# Shaping a minibinder against a 4'-phosphopantetheinyl transferase domain

The target was a 4'-phosphopantetheinyl transferase domain-containing protein from Enterobacterales, possibly represented here by a single domain. Its binding site combined exposed β-strand edges, an N-terminal helix and a neighboring surface of acidic and hydrophobic residues.

Target sequence: MLLRYVLTKHEGYQDPHFPYLHYNQYGKPAVMGMMGGFNISHAGVWAVCAYNPLGDIGVDIEKRVPIDIHDYKEVLTTDEFSALMQNNNNVDFFRLWSLKEAIIKADGRGFYLSPITFNLPYPLVNGVGIKVAGKCWHLYSQEIEEEYVLAAASASYKTTVFFLPSDVL

The 67-residue minibinder met this site with two strands and two helices.

Starting binder sequence: GEIDSISFNADGSVDDNDDDFDDHRVFIYLLPARALESSEDDRRELRLLKRSAAESPMGQLRARLNQ

Modelled complex:
């Protein structure tokens, strides 16, 4: 259990069972009594859990697949759509997508935070800050084994990434 | 199994400082998804991970495009 592993490391969780989850009014999972925040994501061969000792965090992992950018126009700002069209559907789409998802998940309002209400800063650079709905987020993204994009958003500005072996649990 | 990790500064450069107790640091754990197939609690976690991806406007759009 990945979430249990993370909570044991950072929160002193000692129950051998999967933690009881509570959901905010928008569907974001939480564990009662946690001091920090967590967020989870899954794509293809990867399960991901992110932890922030100081509060909210959003994480997203995406597997690159062929897409038509025109299909995603309703979730892109005009500026973002134009920038992607100039680059002919390269790796920047999945970085943009994963970062927008990470921000929305960090905010915790899910469906009610529309991705077209904010622009990601161009060019996409790790460590850049953005203000969304009155909150400041620092952005992180990384390519994982060329097939995946990992993204995170939090108020914290340093990131440590752990690659766990399959037998750690 | 040994655990590999990489730390980054705010500007995206690699942080090779020994002090990982900075209060302004987040921790991201990647696990091979096949490690979550062996118990009912692991399968429950995997179902939660899959469900969580569909709870945003972007995830809902992707679900519509796949129909």
């Amino acid at each position: 259990m990945l979430l249990r592993y993370v909570l044991t490391k950072h929160e002193g969780y000692q129950d051998p069972h999967f933690p009881y989850l509570h959901y905010n009014q928008y569907g974001k999972p939480a564990v009662m009594g946690m001091m920090g925040g967590f967020n989870i994501s899954h794509a293809g061969v990867w399960a991901v859990c992110a932890y922030n000792p100081l509060g909210d965090i959003g994480v997203d992992i995406e597997k690159r697949v062929p897409i038509d950018i025109h299909d995603y126009k309703e979730v892109l700002t005009t500026d973002e759509f134009s920038a992607l069209m100039q680059n002919n559907n390269n790796v920047d789409f999945f970085r943009l997508w994963s970062l927008k998802e990470a921000i929305i998940k960090a905010d915790g309002r899910g469906f009610y935070l529309s991705p077209i209400t904010f622009n990601l800063p161009y060019p996409l650079v790790n460590g850049v800050g953005i203000k969304v709905a009155g909150k400041c987020w620092h952005l992180y993204s990384q390519e994982i084994e060329e097939e995946y994009v990992l993204a995170a958003a939090s108020a914290s500005y340093k990131t440590t990434v752990f690659f766990l072996p399959s037998d750690v649990l | 199994g040994e655990i590999d990790s990489i730390s980054f500064n705010a500007d995206g450069s690699v942080d090779d400082n020994d002090d990982d107790f900075d209060d302004h640091r987040v921790f991201i754990y990647l696990l091979p998804a096949r490690a979550l197939e062996s118990s009912e609690d692991d399968r429950r976690e995997l179902r939660l991970l899959k469900r969580s991806a569909a709870e945003s406007p972007m995830g809902q759009l992707r679900a519509r495009l796949n129909q």

All structures and outcomes here are predictions, not measurements, and real binding may differ. Each round changed the best design so far, called the template, and was judged against it.

## The binder's second strand and first helix

In round 1, V26R and A53K together raised predicted affinity. Val26, in the binder's second strand, had rested against target Asn52, Ile57 and Thr159. Arginine kept the strand pairing and added hydrogen bonds to target Ser154 and Thr159 and to the backbone of His138 and Ser156.

In the first helix, Ala53 had lacked a steady partner, whereas lysine formed salt bridges with target Asp60 and Glu62 and a hydrogen bond to the Ile61 backbone. Both long side chains reached polar groups, so either could have contributed. Both entered the template.

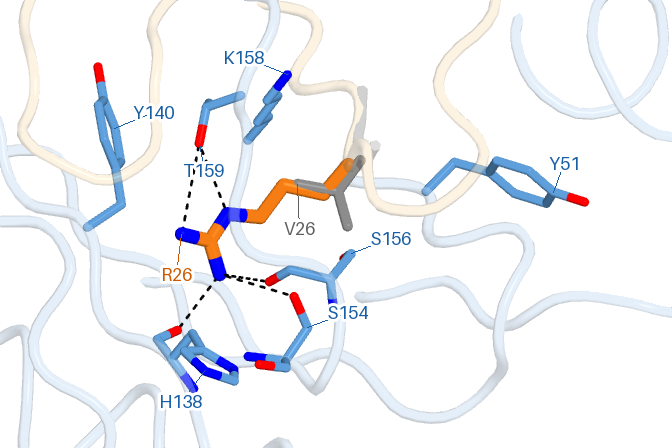
V26R is shown near target His138, Ser154, Ser156 and Thr159, with the old side chain gray, the new one orange and target residues blue. Each close-up shows one of several predicted models, with close polar atoms joined by dashes; some don't hold up in repeat predictions, and the text doesn't count them.

Round 2 paired F27R with D41F, and predicted binding was about the same. Binder Phe27 had touched target His10, Pro53, Thr160 and Phe162; arginine retained His10, Phe162 and the backbone bond to Tyr51. In the first helix, Phe41 reached beyond target Met1 to His17 and Phe18. The gains and losses may have canceled, or both may have mattered little. The template stayed as it was.

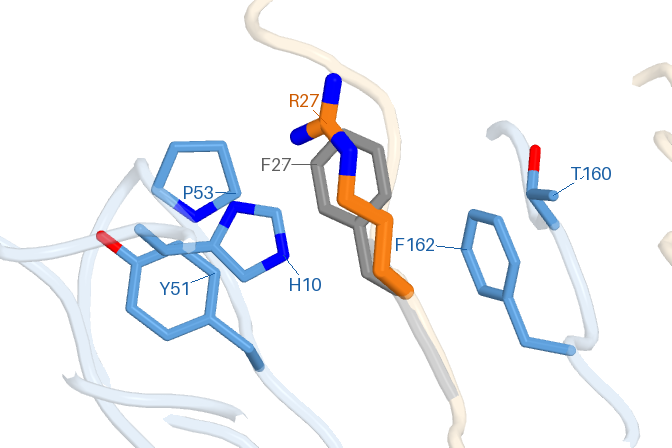
F27R is shown with target His10, Pro53, Thr160 and Phe162.

With F27L and I28Y in round 3, predicted affinity fell sharply. Leucine kept the same partners that arginine had. Binder Ile28 had nestled against target Tyr140, Leu150 and Thr159, while tyrosine lost Tyr140 and met Ala50, Ala152 and Val161. Nearby, binder His24 lost its backbone bonds to target Tyr157 and Lys158. A bulky, polar-tipped ring may have strained this largely hydrophobic pocket, although neither change was tested alone. Both were discarded.

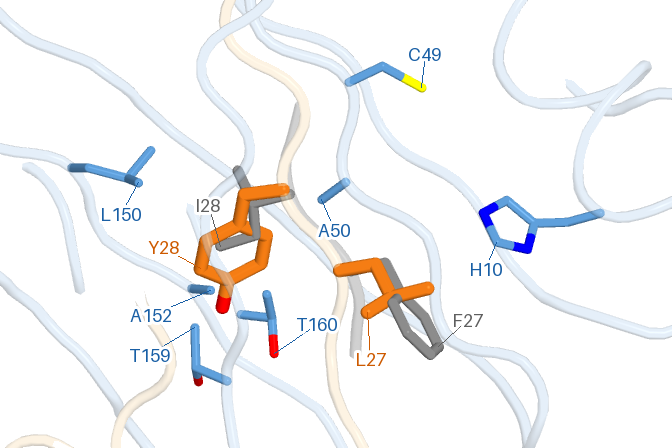
I28Y and F27L appear among target His10, Ala50, Leu150, Ala152 and Thr159.

L31V, in round 4, left predicted affinity essentially unchanged and was not kept. Like leucine, valine at this second-strand position touched target Leu2, Leu164 and Leu169 and paired with the Ala47 backbone. The smaller hydrophobic group apparently sufficed.

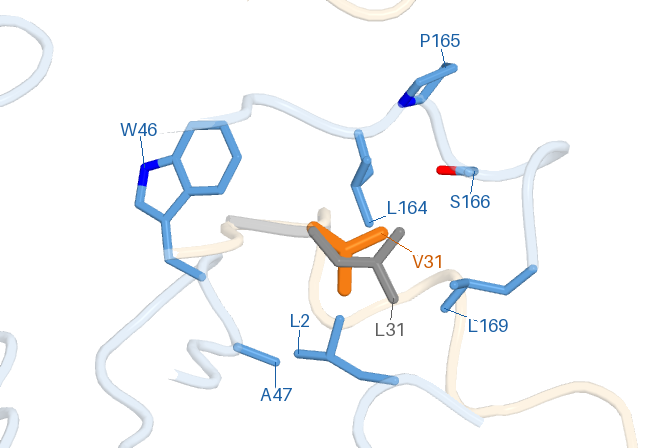
L31V is shown beside target Leu2, Leu164 and Leu169.

## The strand edges and the acidic patch

Round 5 tried S5D, with little effect on predicted binding. Ser5, in the binder's first strand, had lain against target Phe162, but aspartate found no steady partner. Binder Gly1, Ile3 and Asp4 also lost contacts, suggesting that this end could loosen at little cost. Serine stayed.

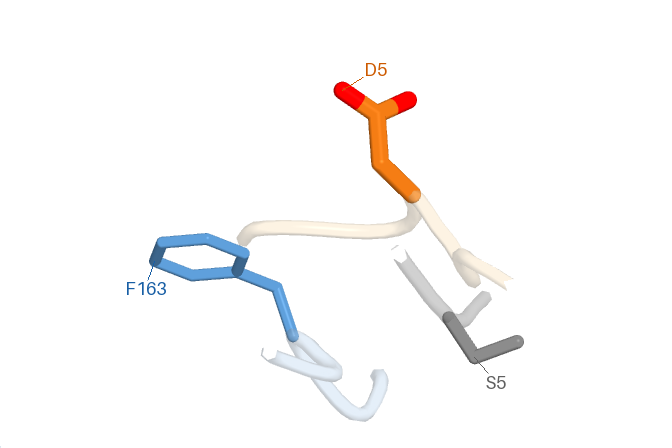
S5D is shown near target Phe163, with the old binder laid onto the new pose.

Predicted affinity held level with L49M and K53Y in round 6. In the first helix, methionine preserved leucine's contacts with target Ile40, Ser41 and His42 and added Ala47. Tyrosine gave up lysine's salt bridges and only grazed target Glu62 and Glu101. Either the bridges were dispensable or new contacts along the helix compensated. Neither change was adopted.

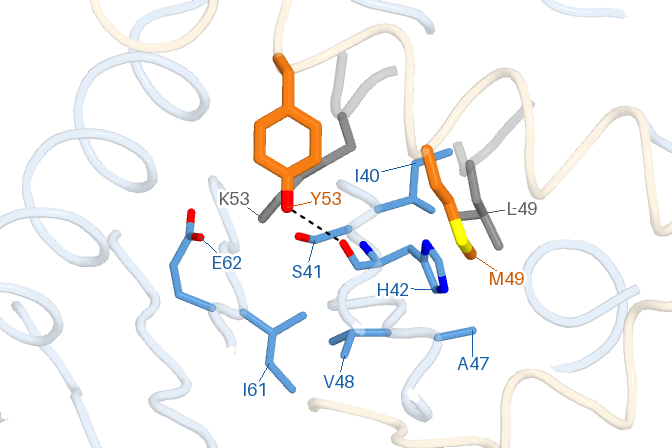
L49M and K53Y appear with target Ile40, His42, Ala47 and Glu62.

Round 7 combined A10H and R26N, and predicted binding was comparable to the template's. Binder Ala10, in a loop, had touched target Tyr157 and bonded to the Gly127 backbone; histidine did neither. Binder Asn26 lost arginine's bonds to target His138 and Ser156 but kept those to Ser154 and Thr159, so a shorter polar group may have done much of the same job. The pair was set aside.

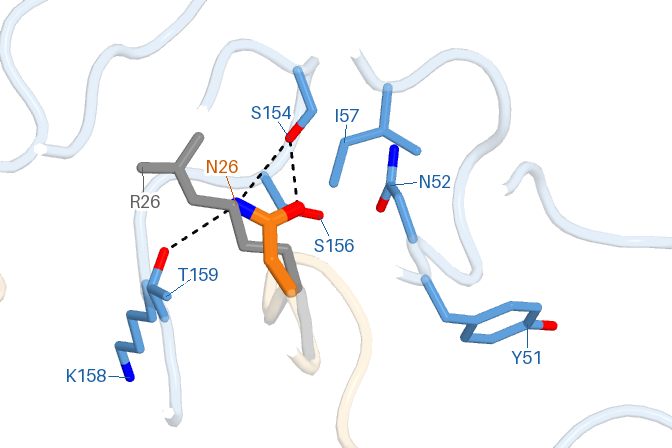
R26N is shown among target Ile57, Ser154, Ser156 and Thr159.

In round 8, F27W and Y29H were predicted neither to improve nor to impair binding, and were not retained. Tryptophan traded contact with target Pro53 for Tyr51. Histidine, smaller than binder Tyr29, lost target Tyr5 but still hydrogen-bonded to His10 and touched Val6, Phe162 and Leu164. Both kept their strand pairing, which may explain the tolerance.

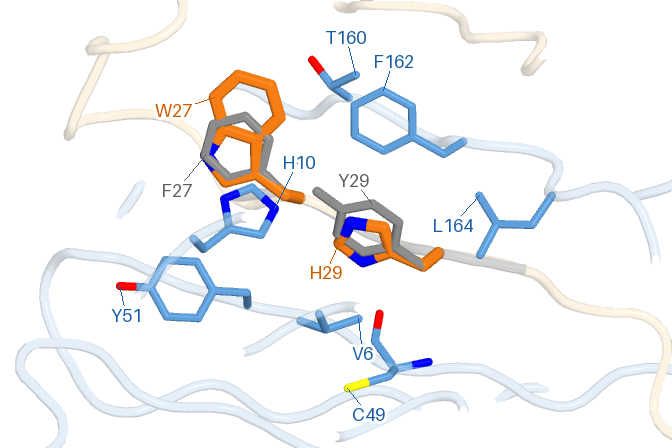
Y29H and F27W appear beside target Val6, His10, Tyr51 and Phe162.

I6T and F27R, in round 9, made no appreciable difference to predicted affinity. Binder Ile6 had paired with the backbone of target Val161, whereas threonine only brushed that strand, and neighboring first-strand hydrogen bonds disappeared. Arginine again kept target His10 and Phe162 while releasing Pro53 and Thr160. The template stood.

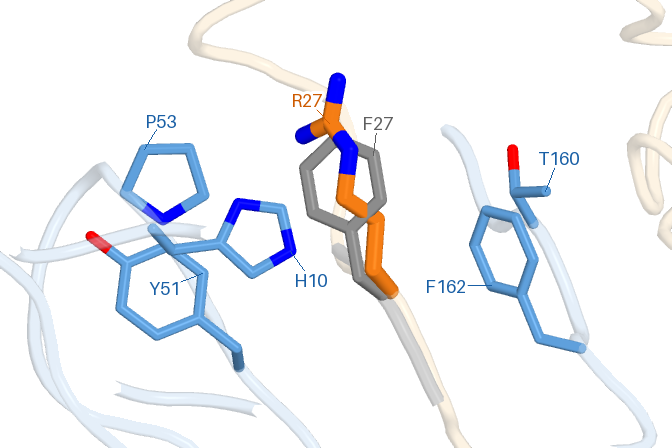
F27R appears near target His10, Tyr51, Pro53 and Phe162.

## The loops flanking the binder's strands

Round 10 introduced I3T and A10E, and predicted binding remained similar. Binder Ile3 had covered target Phe162, Leu164 and Pro165, and binder Ala10 had met target Gly127 and Tyr157. Neither polar replacement held a lasting contact, suggesting that these loop positions contributed little. Neither was carried forward.

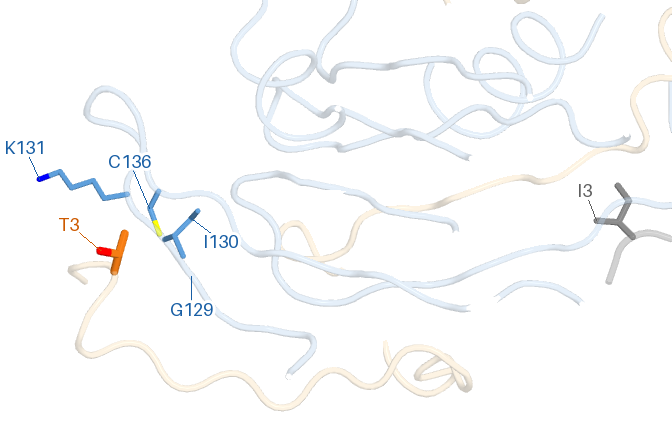
I3T is shown with target Gly129, Ile130, Lys131 and Cys136, with the old binder laid onto the new pose.

D23P with F27R, in round 11, was predicted to improve binding. Binder Asp23 had skimmed target Pro53 and Leu54, and proline added only glancing contact with Asn52 and Ser156. Binder Arg27 kept just target Phe162 and the backbone bond to Tyr51. These contacts did not explain the gain. Proline may have stiffened the loop leading into the second strand, since F27R had brought no benefit in other pairings, but D23P was never tested alone. Both joined the template.

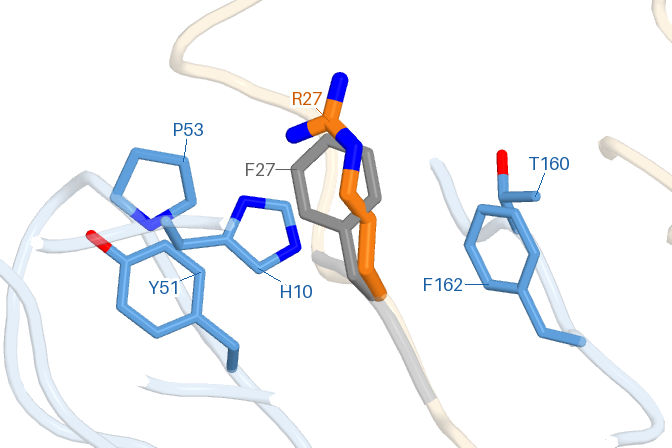
F27R is drawn with target Tyr51, Pro53, Thr160 and Phe162.

After H24M in round 12, predicted affinity hardly moved. In that same loop, methionine lay against target Leu54 and Tyr157 as histidine had, and preserved the backbone bonds to Tyr157 and Lys158. The main chain probably mattered more than the side chain here. Histidine remained.

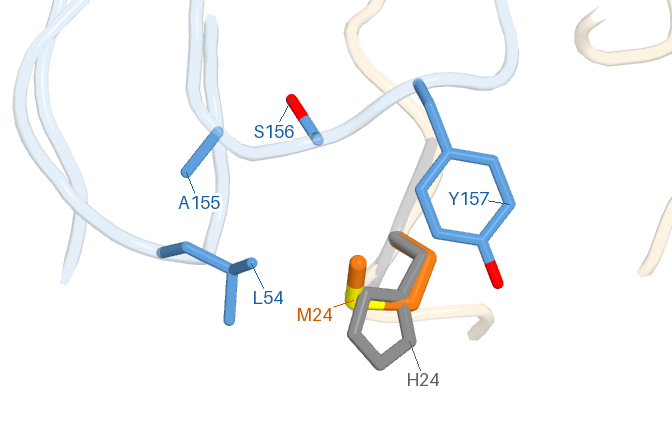
H24M is shown beside target Leu54 and Tyr157.

## The target's C-terminal region and the binder's second helix

Round 13 tested S5Y and left predicted binding much as before. Tyrosine kept serine's contact with target Phe162 and extended to Thr160, but the extra coverage apparently added little. It was not taken up.

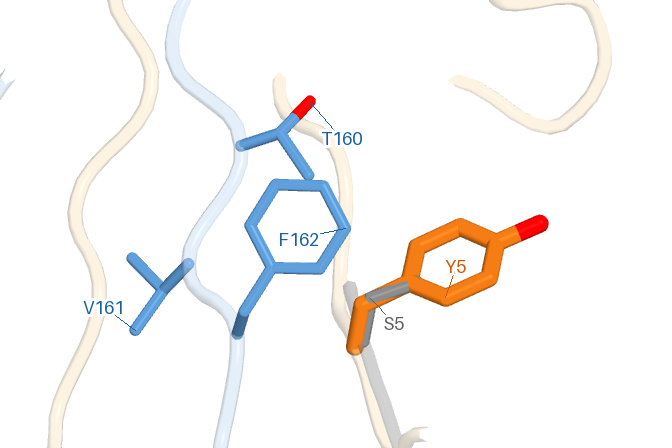
S5Y appears with target Thr160, Val161 and Phe162.

Predicted affinity was steady when round 14 combined L31V and L65F. Valine again preserved leucine's partners. In the binder's second helix, Phe65 leaned on target Asp71 and Tyr72 just as leucine had, so the ring reached nothing new. Both leucines stayed.

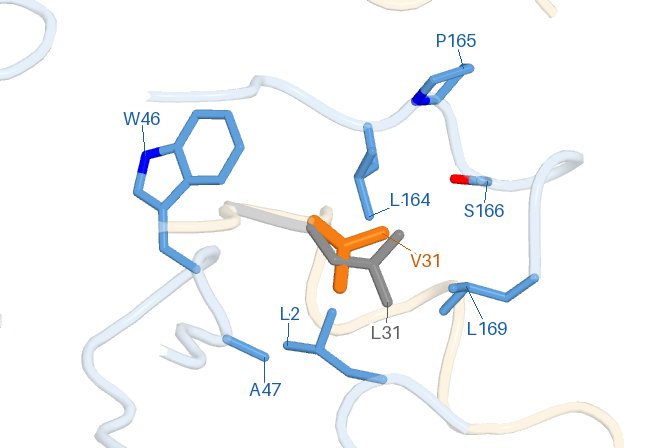
L31V is drawn among target Leu2, Ala47, Leu164 and Leu169.

In round 15, I6T and A33K made predicted binding weaker. This time threonine kept the backbone bond to target Val161. Binder Ala33, just past the second strand, had touched only target Val45; lysine added Trp46 and hydrogen bonds to His42 and the Gly44 backbone. Elsewhere, binder Ser7, Ala10 and His24 lost contacts. Partly burying a charge may have cost more than the new bonds repaid. I6T had been tolerated in round 9, which cast suspicion on lysine without isolating it. Both were dropped.

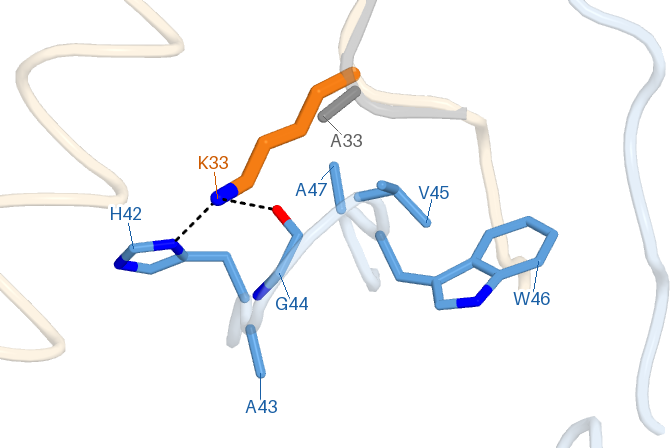
A33K is shown with target His42, Gly44, Val45 and Trp46.

With D4R alone in round 16, predicted affinity rose. Binder Asp4, in the first strand, had held target Phe163 only through the backbone. Arginine kept that bond and also settled against the residue. Its long side chain plausibly suited the aromatic surface, and the charge reversal may have suited nearby target Glu145, although no salt bridge appeared. D4R entered the template.

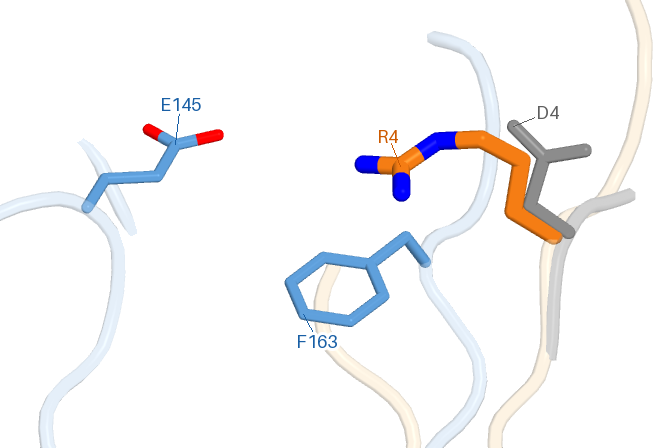
D4R appears beside target Glu145 and Phe163.

Round 17 brought D22E and L65A, with no clear shift in predicted binding. In the binder's loop, glutamate preserved aspartate's salt bridge to target Lys158. In the second helix, alanine lost leucine's close fit against target Asp71 and Tyr72, while binder Arg62 picked up target Tyr72, perhaps compensating. Neither change was kept.

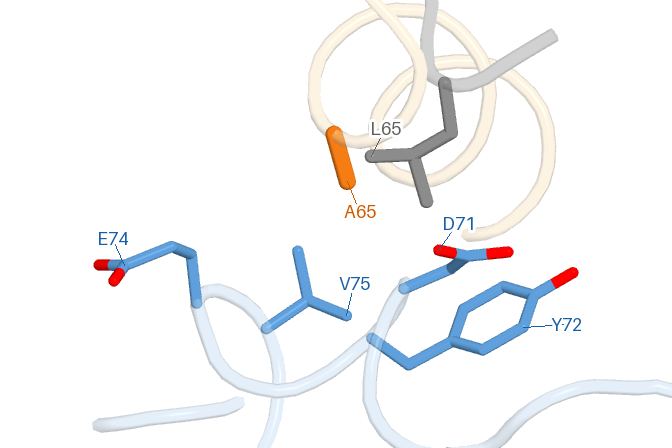
L65A is shown near target Asp71, Tyr72, Glu74 and Val75.

## The whole interface

The best design was the template from round 16, carrying D4R, D23P, V26R, F27R and A53K. Its predicted binding was far stronger than the starting design's, and its interface was modelled with confidence.

Final binder sequence: GEIRSISFNADGSVDDNDDDFDPHRRRIYLLPARALESSEDDRRELRLLKRSKAESPMGQLRARLNQ

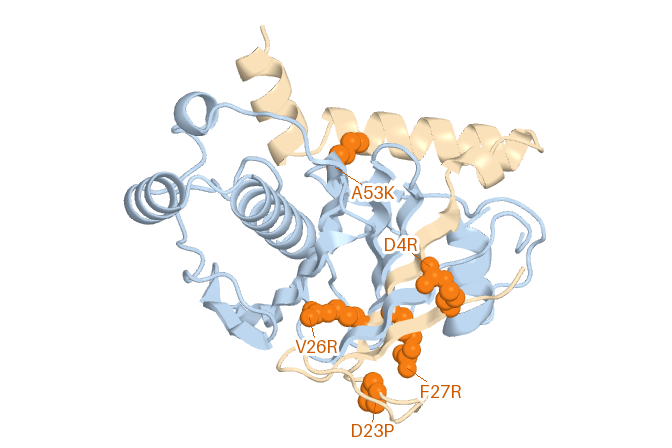
The final complex is shown with the target pale blue, the binder pale orange and side chains that differ from the start as orange spheres.

The predictions favored a binder whose residues 26 to 31 paired with target strands on both sides, with hydrophobic side chains at 28, 30 and 31 and a hydrogen-bonding ring at 29. The helices added contacts through binder Glu45, Leu48, Leu49 and Met58, of which only Leu49 was varied.

On that framework, the clearest single preference was arginine at binder position 4, against target Phe163. The predictions also favored two pairs: a hydrogen-bonding side chain at 26 with lysine at 53 facing the acidic patch, and proline at 23 with arginine at 27. Binder positions 5, 10, 27 and 65 accepted varied chemistry, and even Lys53 was replaceable alongside L49M.

The combinations to avoid were tyrosine at 28 with leucine at 27, and lysine at 33 with threonine at 6. The likeliest reading was that this target preferred a compact aliphatic group at binder position 28 and a small residue at 33, even though larger side chains touched more of its surface.